The target is a bacterial acyl carrier protein, one of a family of small proteins that shuttle growing acyl chains between enzymes. The binder is a nanobody directed at a patch of its helices and loops.

Target sequence: MSSVESVKIEVFSQISQQLENSSLIVTDDMPLIGGGSVLDSMKLVGLCLALEDKATEIGFDFDWTSDAAMSRSRSMFRTAGSLAAEFISQMESKI

Starting nanobody: DVQLVESGGGLVQPGGSLRLSCAASGFTISTDIMGWFRQAPGKEREFIGAIVVSRDQRFYAVSVKGRFTISRDNSKNTLYLQMNSLRPEDTAVYYCAAQLKDPGTGWYERYWGQGTLVTVSS

Co-folded model of the target and the binder:
Amino acid sequence: MSSVESVKIEVFSQISQQLENSSLIVTDDMPLIGGGSVLDSMKLVGLCLALEDKATEIGFDFDWTSDAAMSRSRSMFRTAGSLAAEFISQMESKI
Amino acid sequence: DVQLVESGGGLVQPGGSLRLSCAASGFTISTDIMGWFRQAPGKEREFIGAIVVSRDQRFYAVSVKGRFTISRDNSKNTLYLQMNSLRPEDTAVYYCAAQLKDPGTGWYERYWGQGTLVTVSS
Repeated sequence: MSSVESVKIEVFSQISQQLENSSLIVTDDMPLIGGGSVLDSMKLVGLCLALEDKATEIGFDFDWTSDAAMSRSRSMFRTAGSLAAEFISQMESKI
Repeated sequence: DVQLVESGGGLVQPGGSLRLSCAASGFTISTDIMGWFRQAPGKEREFIGAIVVSRDQRFYAVSVKGRFTISRDNSKNTLYLQMNSLRPEDTAVYYCAAQLKDPGTGWYERYWGQGTLVTVSS
């Protein structure tokens, strides 16, 4: 399993840990914001904190609060897949 | 047993202030994320703000930013919501929430208080 694939699995695992309904399966298309989302804003904050911790374990700082990150936030949080892609993109640019 | 008990709600005039309290038991307010939500009649529950306790970092919904402040008192195991410049649209039942990671499963669990009513009216 490539390190990129294992990182994506870890991001999906962190999303899954925020869900109150353990029978929900995290897929690329799962919405994280908006009316179809199973996450509220407090859970999104918690998710991003868990991802910061995972990034530190890997060896980089995941940025979700800077002005640059906030300008991308609508795209980044659209789905589980887009969040994982952003996490991996930052990992690859900062390691 | 995790419990959250809100208090401090009441009737207040527009432009007024209130401070809500959320007394926590069954865990120490030092661990994960705590926050406030509200629900107006006939509407869905709305996020107000949260504090990441370990980082003393606060996040607020746009609708309340600059008017509401979250704080805590560790010695009383209590979370506060200071509400200033209140408006009629702030009328709602206000709920305290905690998000705790179960060390046995690794899953986050959401806990809610019973709510306290805030009415903003002339």

The site combines hydrophobic target residues (M42, V45, L49, W64) with polar and charged ones (including Q17, Q18, D40, K43 and E52). Numbering runs sequentially along each chain, without an antibody scheme. All structures here are modelled, and the effects on binding are estimates untested by experiment. Each mutant is made from and compared with the template, the best design so far.

## Mutant 1: A98V+Y108L+R110Q

In binder CDR3, A98 grazes target M42, Y108 shares a backbone hydrogen bond with target Q17, and R110 forms a salt bridge with target D40. With these mutations present, predicted binding appears greatly diminished. No reliable pose emerges. Losing the salt bridge may contribute, but the three effects cannot be separated.

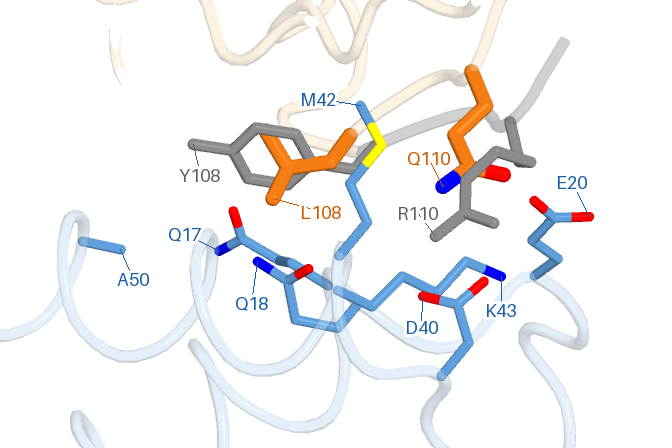
R110Q and Y108L near target Q17, Q18, D40 and K43, with old side chains gray, new ones orange and target residues blue. In every panel, a dashed line is a polar contact in that particular model; some don't hold up in repeat predictions, and the text doesn't count them.

## Mutant 2: A50K+G106D

Binder A50, in CDR2, lightly contacts target M42, while G106, in CDR3, brushes target Q17. The pair can be regarded as a major downgrade to predicted binding. The complex cannot be modelled confidently, though a long, charged lysine would plausibly fit poorly beside the methionine.

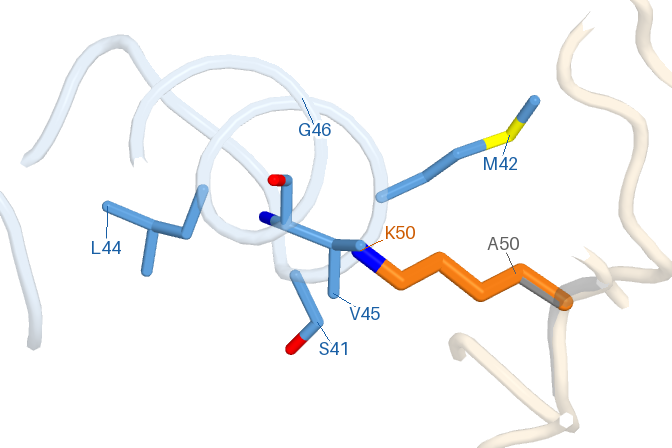
A50K, overlaid on the template's pose, near target S41, M42 and V45.

## Mutant 3: Q99D+W107Y

In CDR3, Q99 hydrogen-bonds to target Q18 and lies against K43, while binder W107 rests on target Q17 and S22. The computed verdict is that the mutations stabilize binding, and this mutant becomes the template. D99 contacts target M42 and forms a salt bridge with K43, while Y107 keeps the tryptophan's partners and adds target S16. Charge pairing is a likely benefit, although either mutation could be responsible.

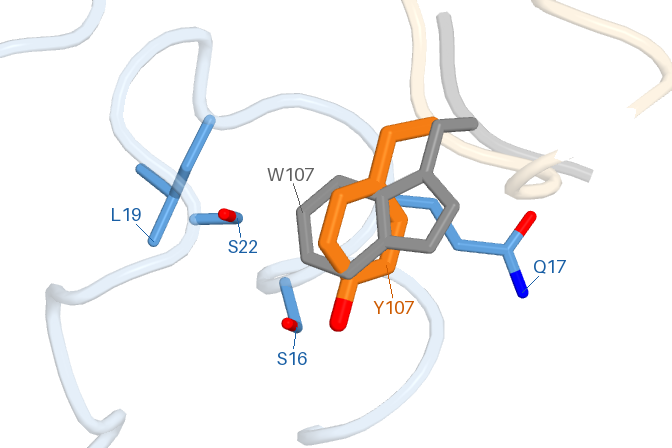
W107Y beside target S16, Q17, L19 and S22.

## Mutant 4: M34F+D99Y+R110H

M34, in CDR1, just reaches target M42, while binder D99 and R110 pair with target K43 and D40, respectively. This mutant is predicted to bind far worse. Its placement is uncertain, but replacing both charged residues probably sacrifices their salt bridges.

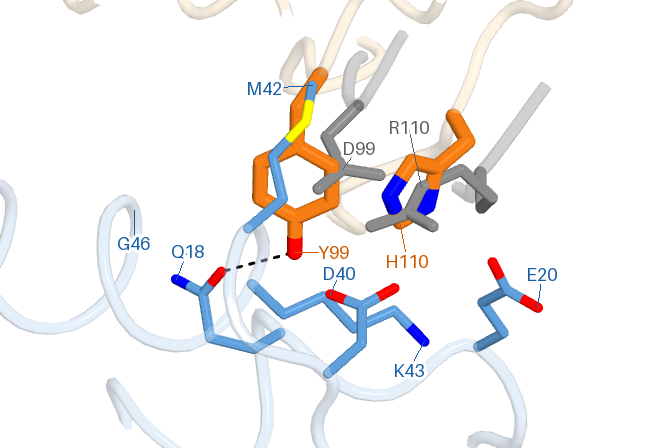
R110H and D99Y near target D40, M42 and K43.

## Mutant 5: Q57L

Q57, in CDR2, makes marginal contact with target L49. In the presence of Q57L, predicted binding appears essentially unaffected, and the template is retained. The leucine finds no consistent partner, suggesting that the position is peripheral in this design.

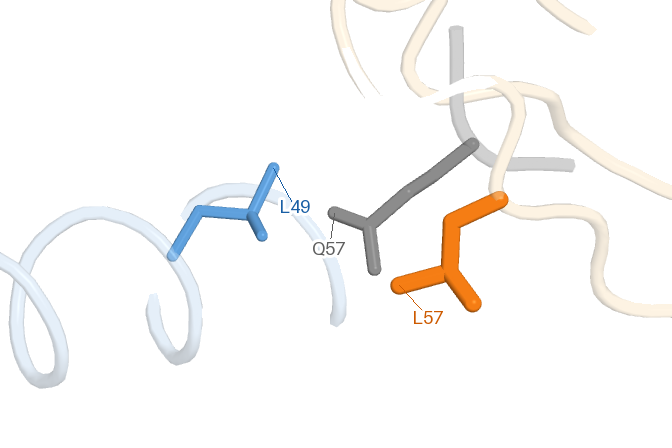
Q57L near target L49.

## Mutant 6: Y108V

Binder Y108 lies against target Q17 and Q18, with a backbone hydrogen bond to Q17. Y108V amounts to a predicted upgrade and is carried forward. Valine preserves these contacts, although binder K101 loses a hydrogen bond to Q17. The contacts do not explain the gain; perhaps a small, β-branched residue suits the local backbone.

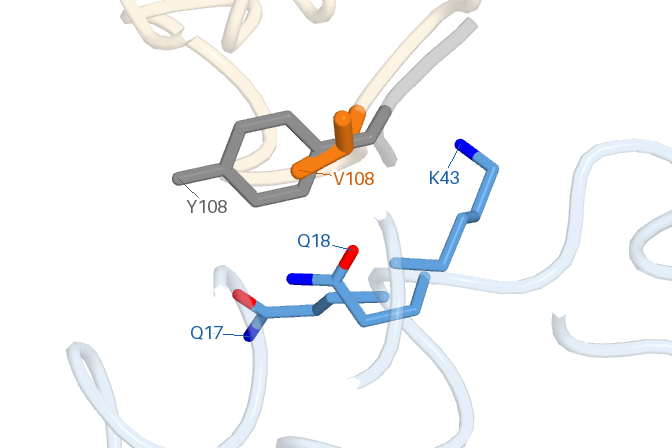
Y108V beside target Q17, Q18 and K43.

## Mutant 7: G35N

G35, in CDR1, sits just within reach of target M42. The mutation is computed to be strongly destabilizing for binding. No dependable pose results, possibly because there is little room for a side chain here.

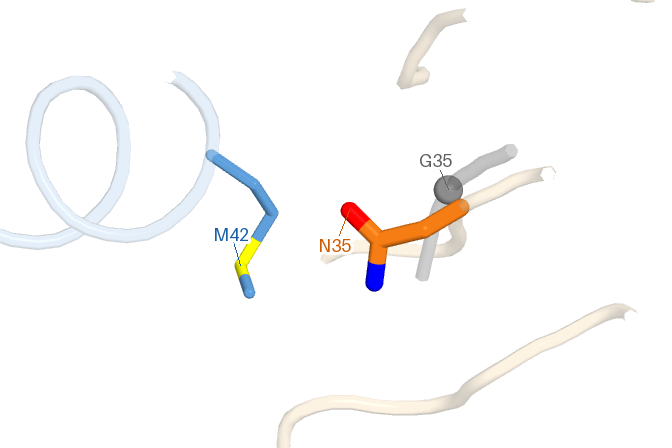
G35N beside target M42.

## Mutant 8: D99I+V108T+R110K

Binder D99 and R110 form salt bridges with target K43 and D40, and V108 bonds to the backbone of target Q17. The mutant is expected to bind much worse. K110 still pairs with D40, but I99 cannot pair with K43, and T108 loses the backbone bond and the contact with target Q18. These losses apparently outweigh gains elsewhere, including a salt bridge from binder K101 to target D53.

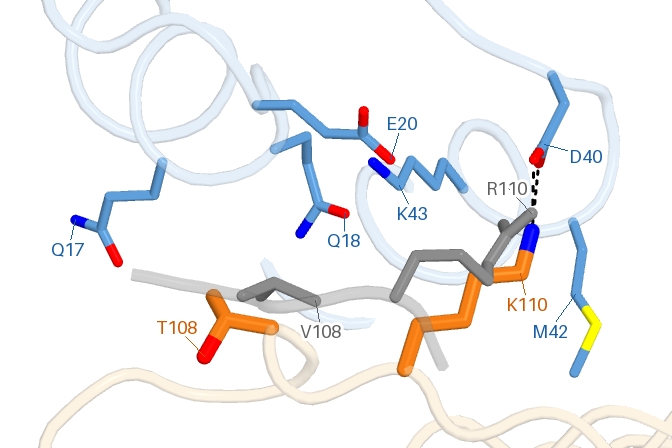
R110K and V108T near target Q17, Q18, D40 and K43.

## Mutant 9: G35Y+R55I+V108L

Binder G35 borders target M42, R55 in CDR2 pairs with target E52 and D53, and V108 contacts target Q17 and Q18. With these mutations, modelled binding appears sharply diminished. The pose is unresolved. Crowding at position 35 would agree with G35N, though the other mutations may also cost.

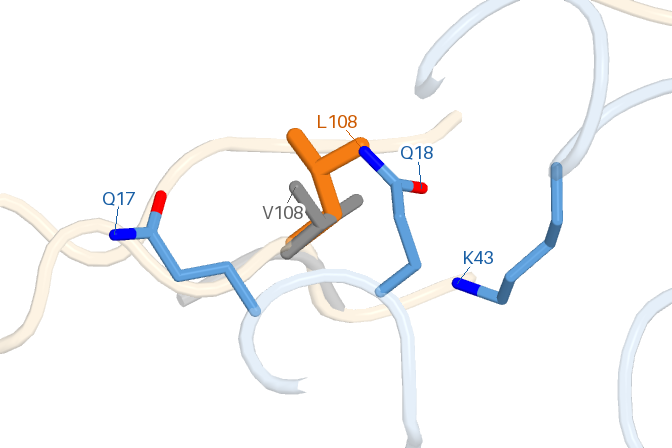
V108L, overlaid on the template's pose, near target Q17, Q18 and K43.

## Mutant 10: D99L

Binder D99 touches target M42 and pairs with K43. D99L represents a downgrade to predicted binding. Leucine contacts both residues but carries no charge, suggesting that packing alone does not replace the carboxylate.

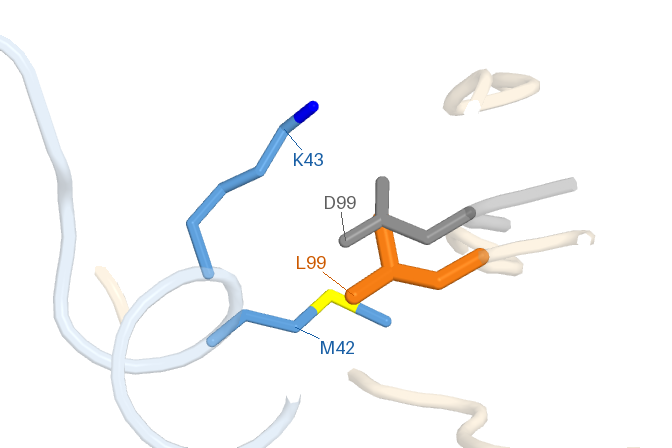
D99L beside target M42 and K43.

## Mutant 11: G106S+V108I+R110T

In CDR3, G106 grazes target Q17, V108 contacts Q17 and Q18, and R110 pairs with target D40. The computed verdict is a large destabilization of binding. S106 remains marginal, and I108 keeps the backbone bond but loses its packing. T110 hydrogen-bonds to target E20 and K43, probably a poor exchange for the salt bridge.

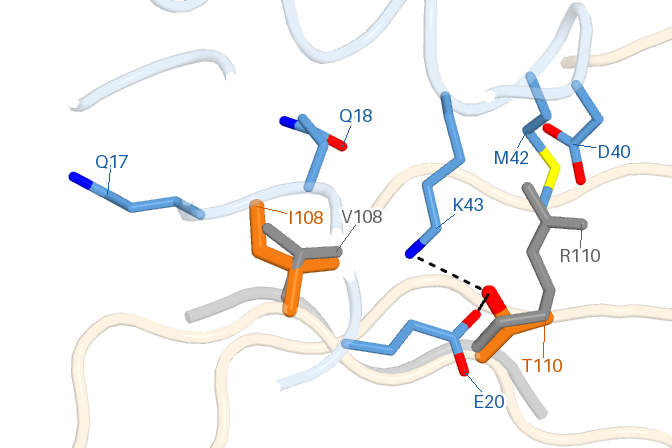
R110T and V108I near target Q17, E20, D40 and K43.

## Mutant 12: D32N+Q57L+G106F

Neither D32 in CDR1 nor Q57 in CDR2 holds a steady target contact, and binder G106 only brushes target Q17. This mutant is predicted to bind better and becomes the template. N32 remains unengaged, L57 meets target W64, and F106 covers target S16 and Q17. Added surface burial is a plausible cause. The earlier neutrality of Q57L points toward F106, but no mutant isolates it.

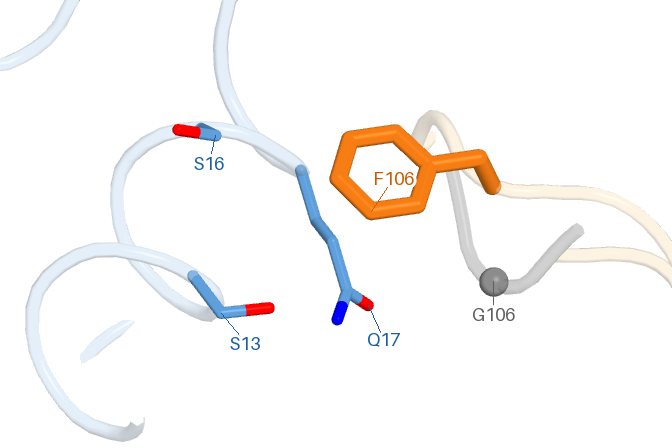
G106F beside target S13, S16 and Q17.

## Mutant 13: V52I+V108T+R110G

V52, in CDR2, rests on target L49, while binder V108 engages target Q17 and Q18, and R110 pairs with target D40. In the presence of these mutations, predicted binding appears severely diminished. No trustworthy pose is obtained, though removing the arginine side chain is a likely contributor.

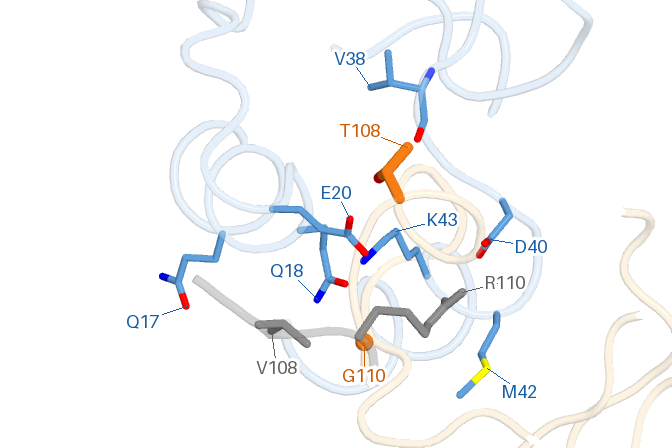
R110G and V108T, overlaid on the template's pose, near target Q17, Q18, D40 and M42.

## Mutant 14: R110M

Binder R110 pairs with target D40 and touches M42, close to the like charge of target K43. R110M should be read as a large downgrade to predicted binding. Methionine lies against M42 and K43, and binder D99 regains a salt bridge with K43 that the current template lacks. Neither seems to compensate for losing the pairing with D40.

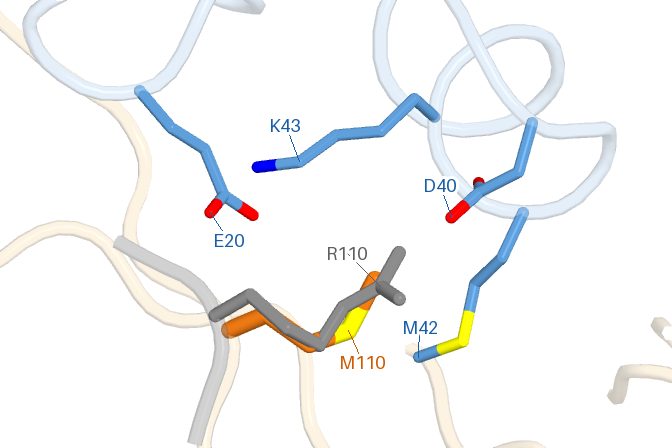
R110M near target E20, D40, M42 and K43.

## Mutant 15: Y107H+V108Y

Binder Y107 contacts target Q17, E20 and N21, while V108 bonds to the Q17 backbone and touches target Q18. The pair is computed to destabilize binding. H107 now bonds to that backbone, Y108 lies on target G46, and binder F106 moves from target S16 and Q17 to target Q14 and A50. The bulkier residue at 108 may help displace the loop.

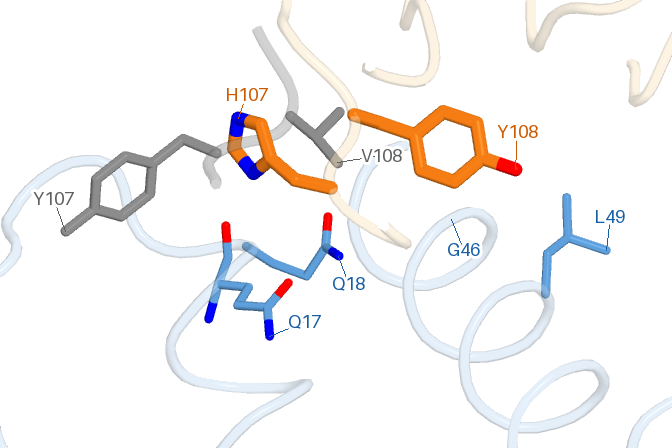
Y107H and V108Y, with the template overlaid on the mutant's pose, near target Q17, Q18, G46 and L49.

## Mutant 16: R55D+F59V+A97Y

In CDR2, R55 pairs with target E52 and F59 rests on target V45 and W64; in CDR3, A97 contacts target M42. The mutant is expected to bind far worse. Without a credible pose, charge repulsion at 55, lost packing at 59 and crowding at 97 all remain possible causes.

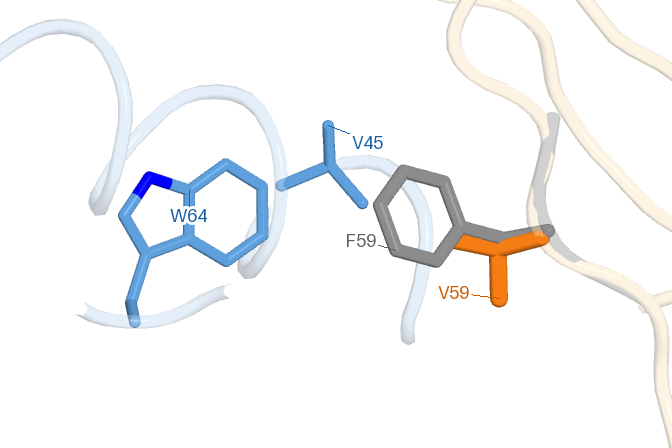
F59V, overlaid on the template's pose, near target V45 and W64.

## Mutant 17: R110Q

Binder R110, which contacts target M42 and pairs with D40, is replaced by a neutral amide. With R110Q present, predicted binding appears diminished. Glutamine hydrogen-bonds to D40 and touches target K43. Retaining a polar link to D40 may explain why it costs less than methionine.

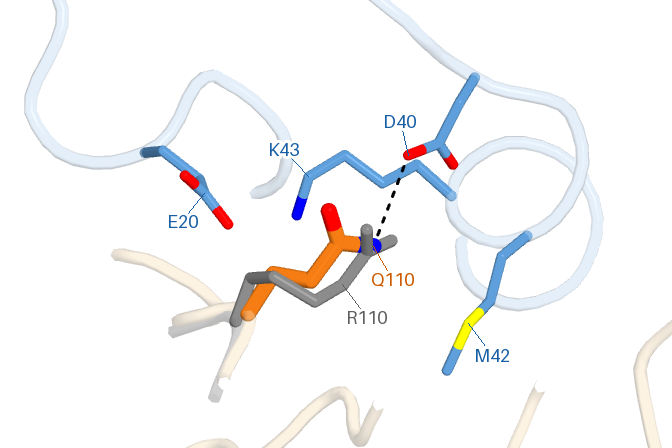
R110Q near target E20, D40, M42 and K43.

## Mutant 18: A97L

Binder A97 places its methyl group against target M42. A97L counts as a downgrade to predicted binding. Leucine still contacts M42, but binder F106 loses target S16, suggesting that the extra bulk disturbs the seating of CDR3.

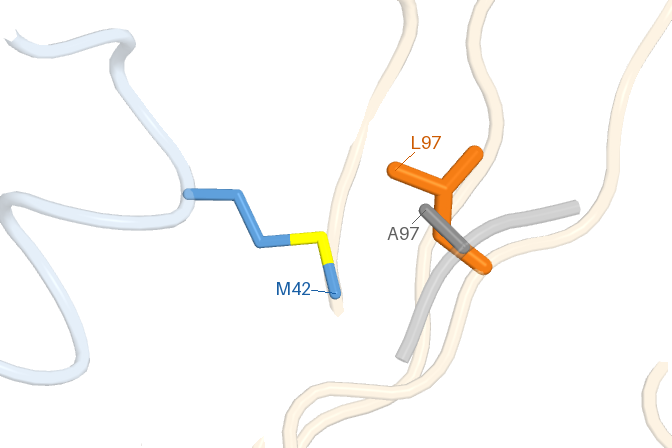
A97L beside target M42.

## What the predictions favor

The best design is mutant 12, which carries D32N+Q57L+Q99D+G106F+W107Y+Y108V relative to the start. It is predicted to bind far better than the starting nanobody, and its interface is modelled with confidence.

Final sequence: DVQLVESGGGLVQPGGSLRLSCAASGFTISTNIMGWFRQAPGKEREFIGAIVVSRDLRFYAVSVKGRFTISRDNSKNTLYLQMNSLRPEDTAVYYCAADLKDPGTFYVERYWGQGTLVTVSS

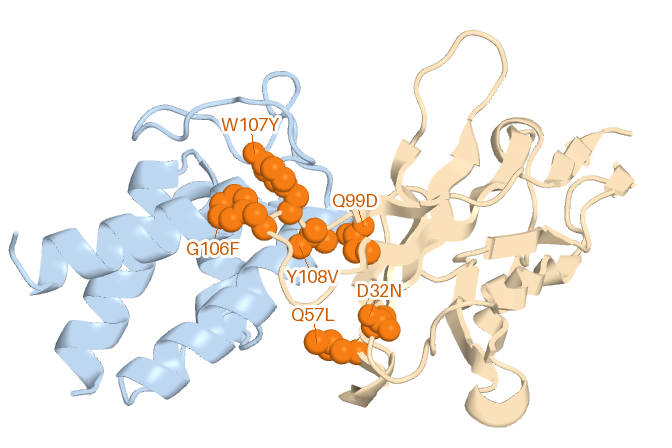
The final complex, with the target pale blue, the binder pale orange and side chains that differ from the start shown as orange spheres.

The predictions favor a close, nonpolar fit around target M42, supplied by binder I33, A50, A97 and framework F37 and F47. Binder V52, L57 and F59 extend this surface over target L49, V45 and W64, and R55 pairs with target E52, although most of these positions are never varied alone.

Charge appears to matter beside that core. Arginine is favored at binder position 110, opposite target D40, and aspartate at 99, near target K43, even though the latter salt bridge is absent from the final model. Along target S16 to N21, the favored CDR3 has aromatic residues at 106 and 107 and a compact valine at 108 that keeps the backbone bond to target Q17. The predictions argue against enlarging binder G35 or A97, placing leucine at 99, or exchanging R110 for a neutral side chain.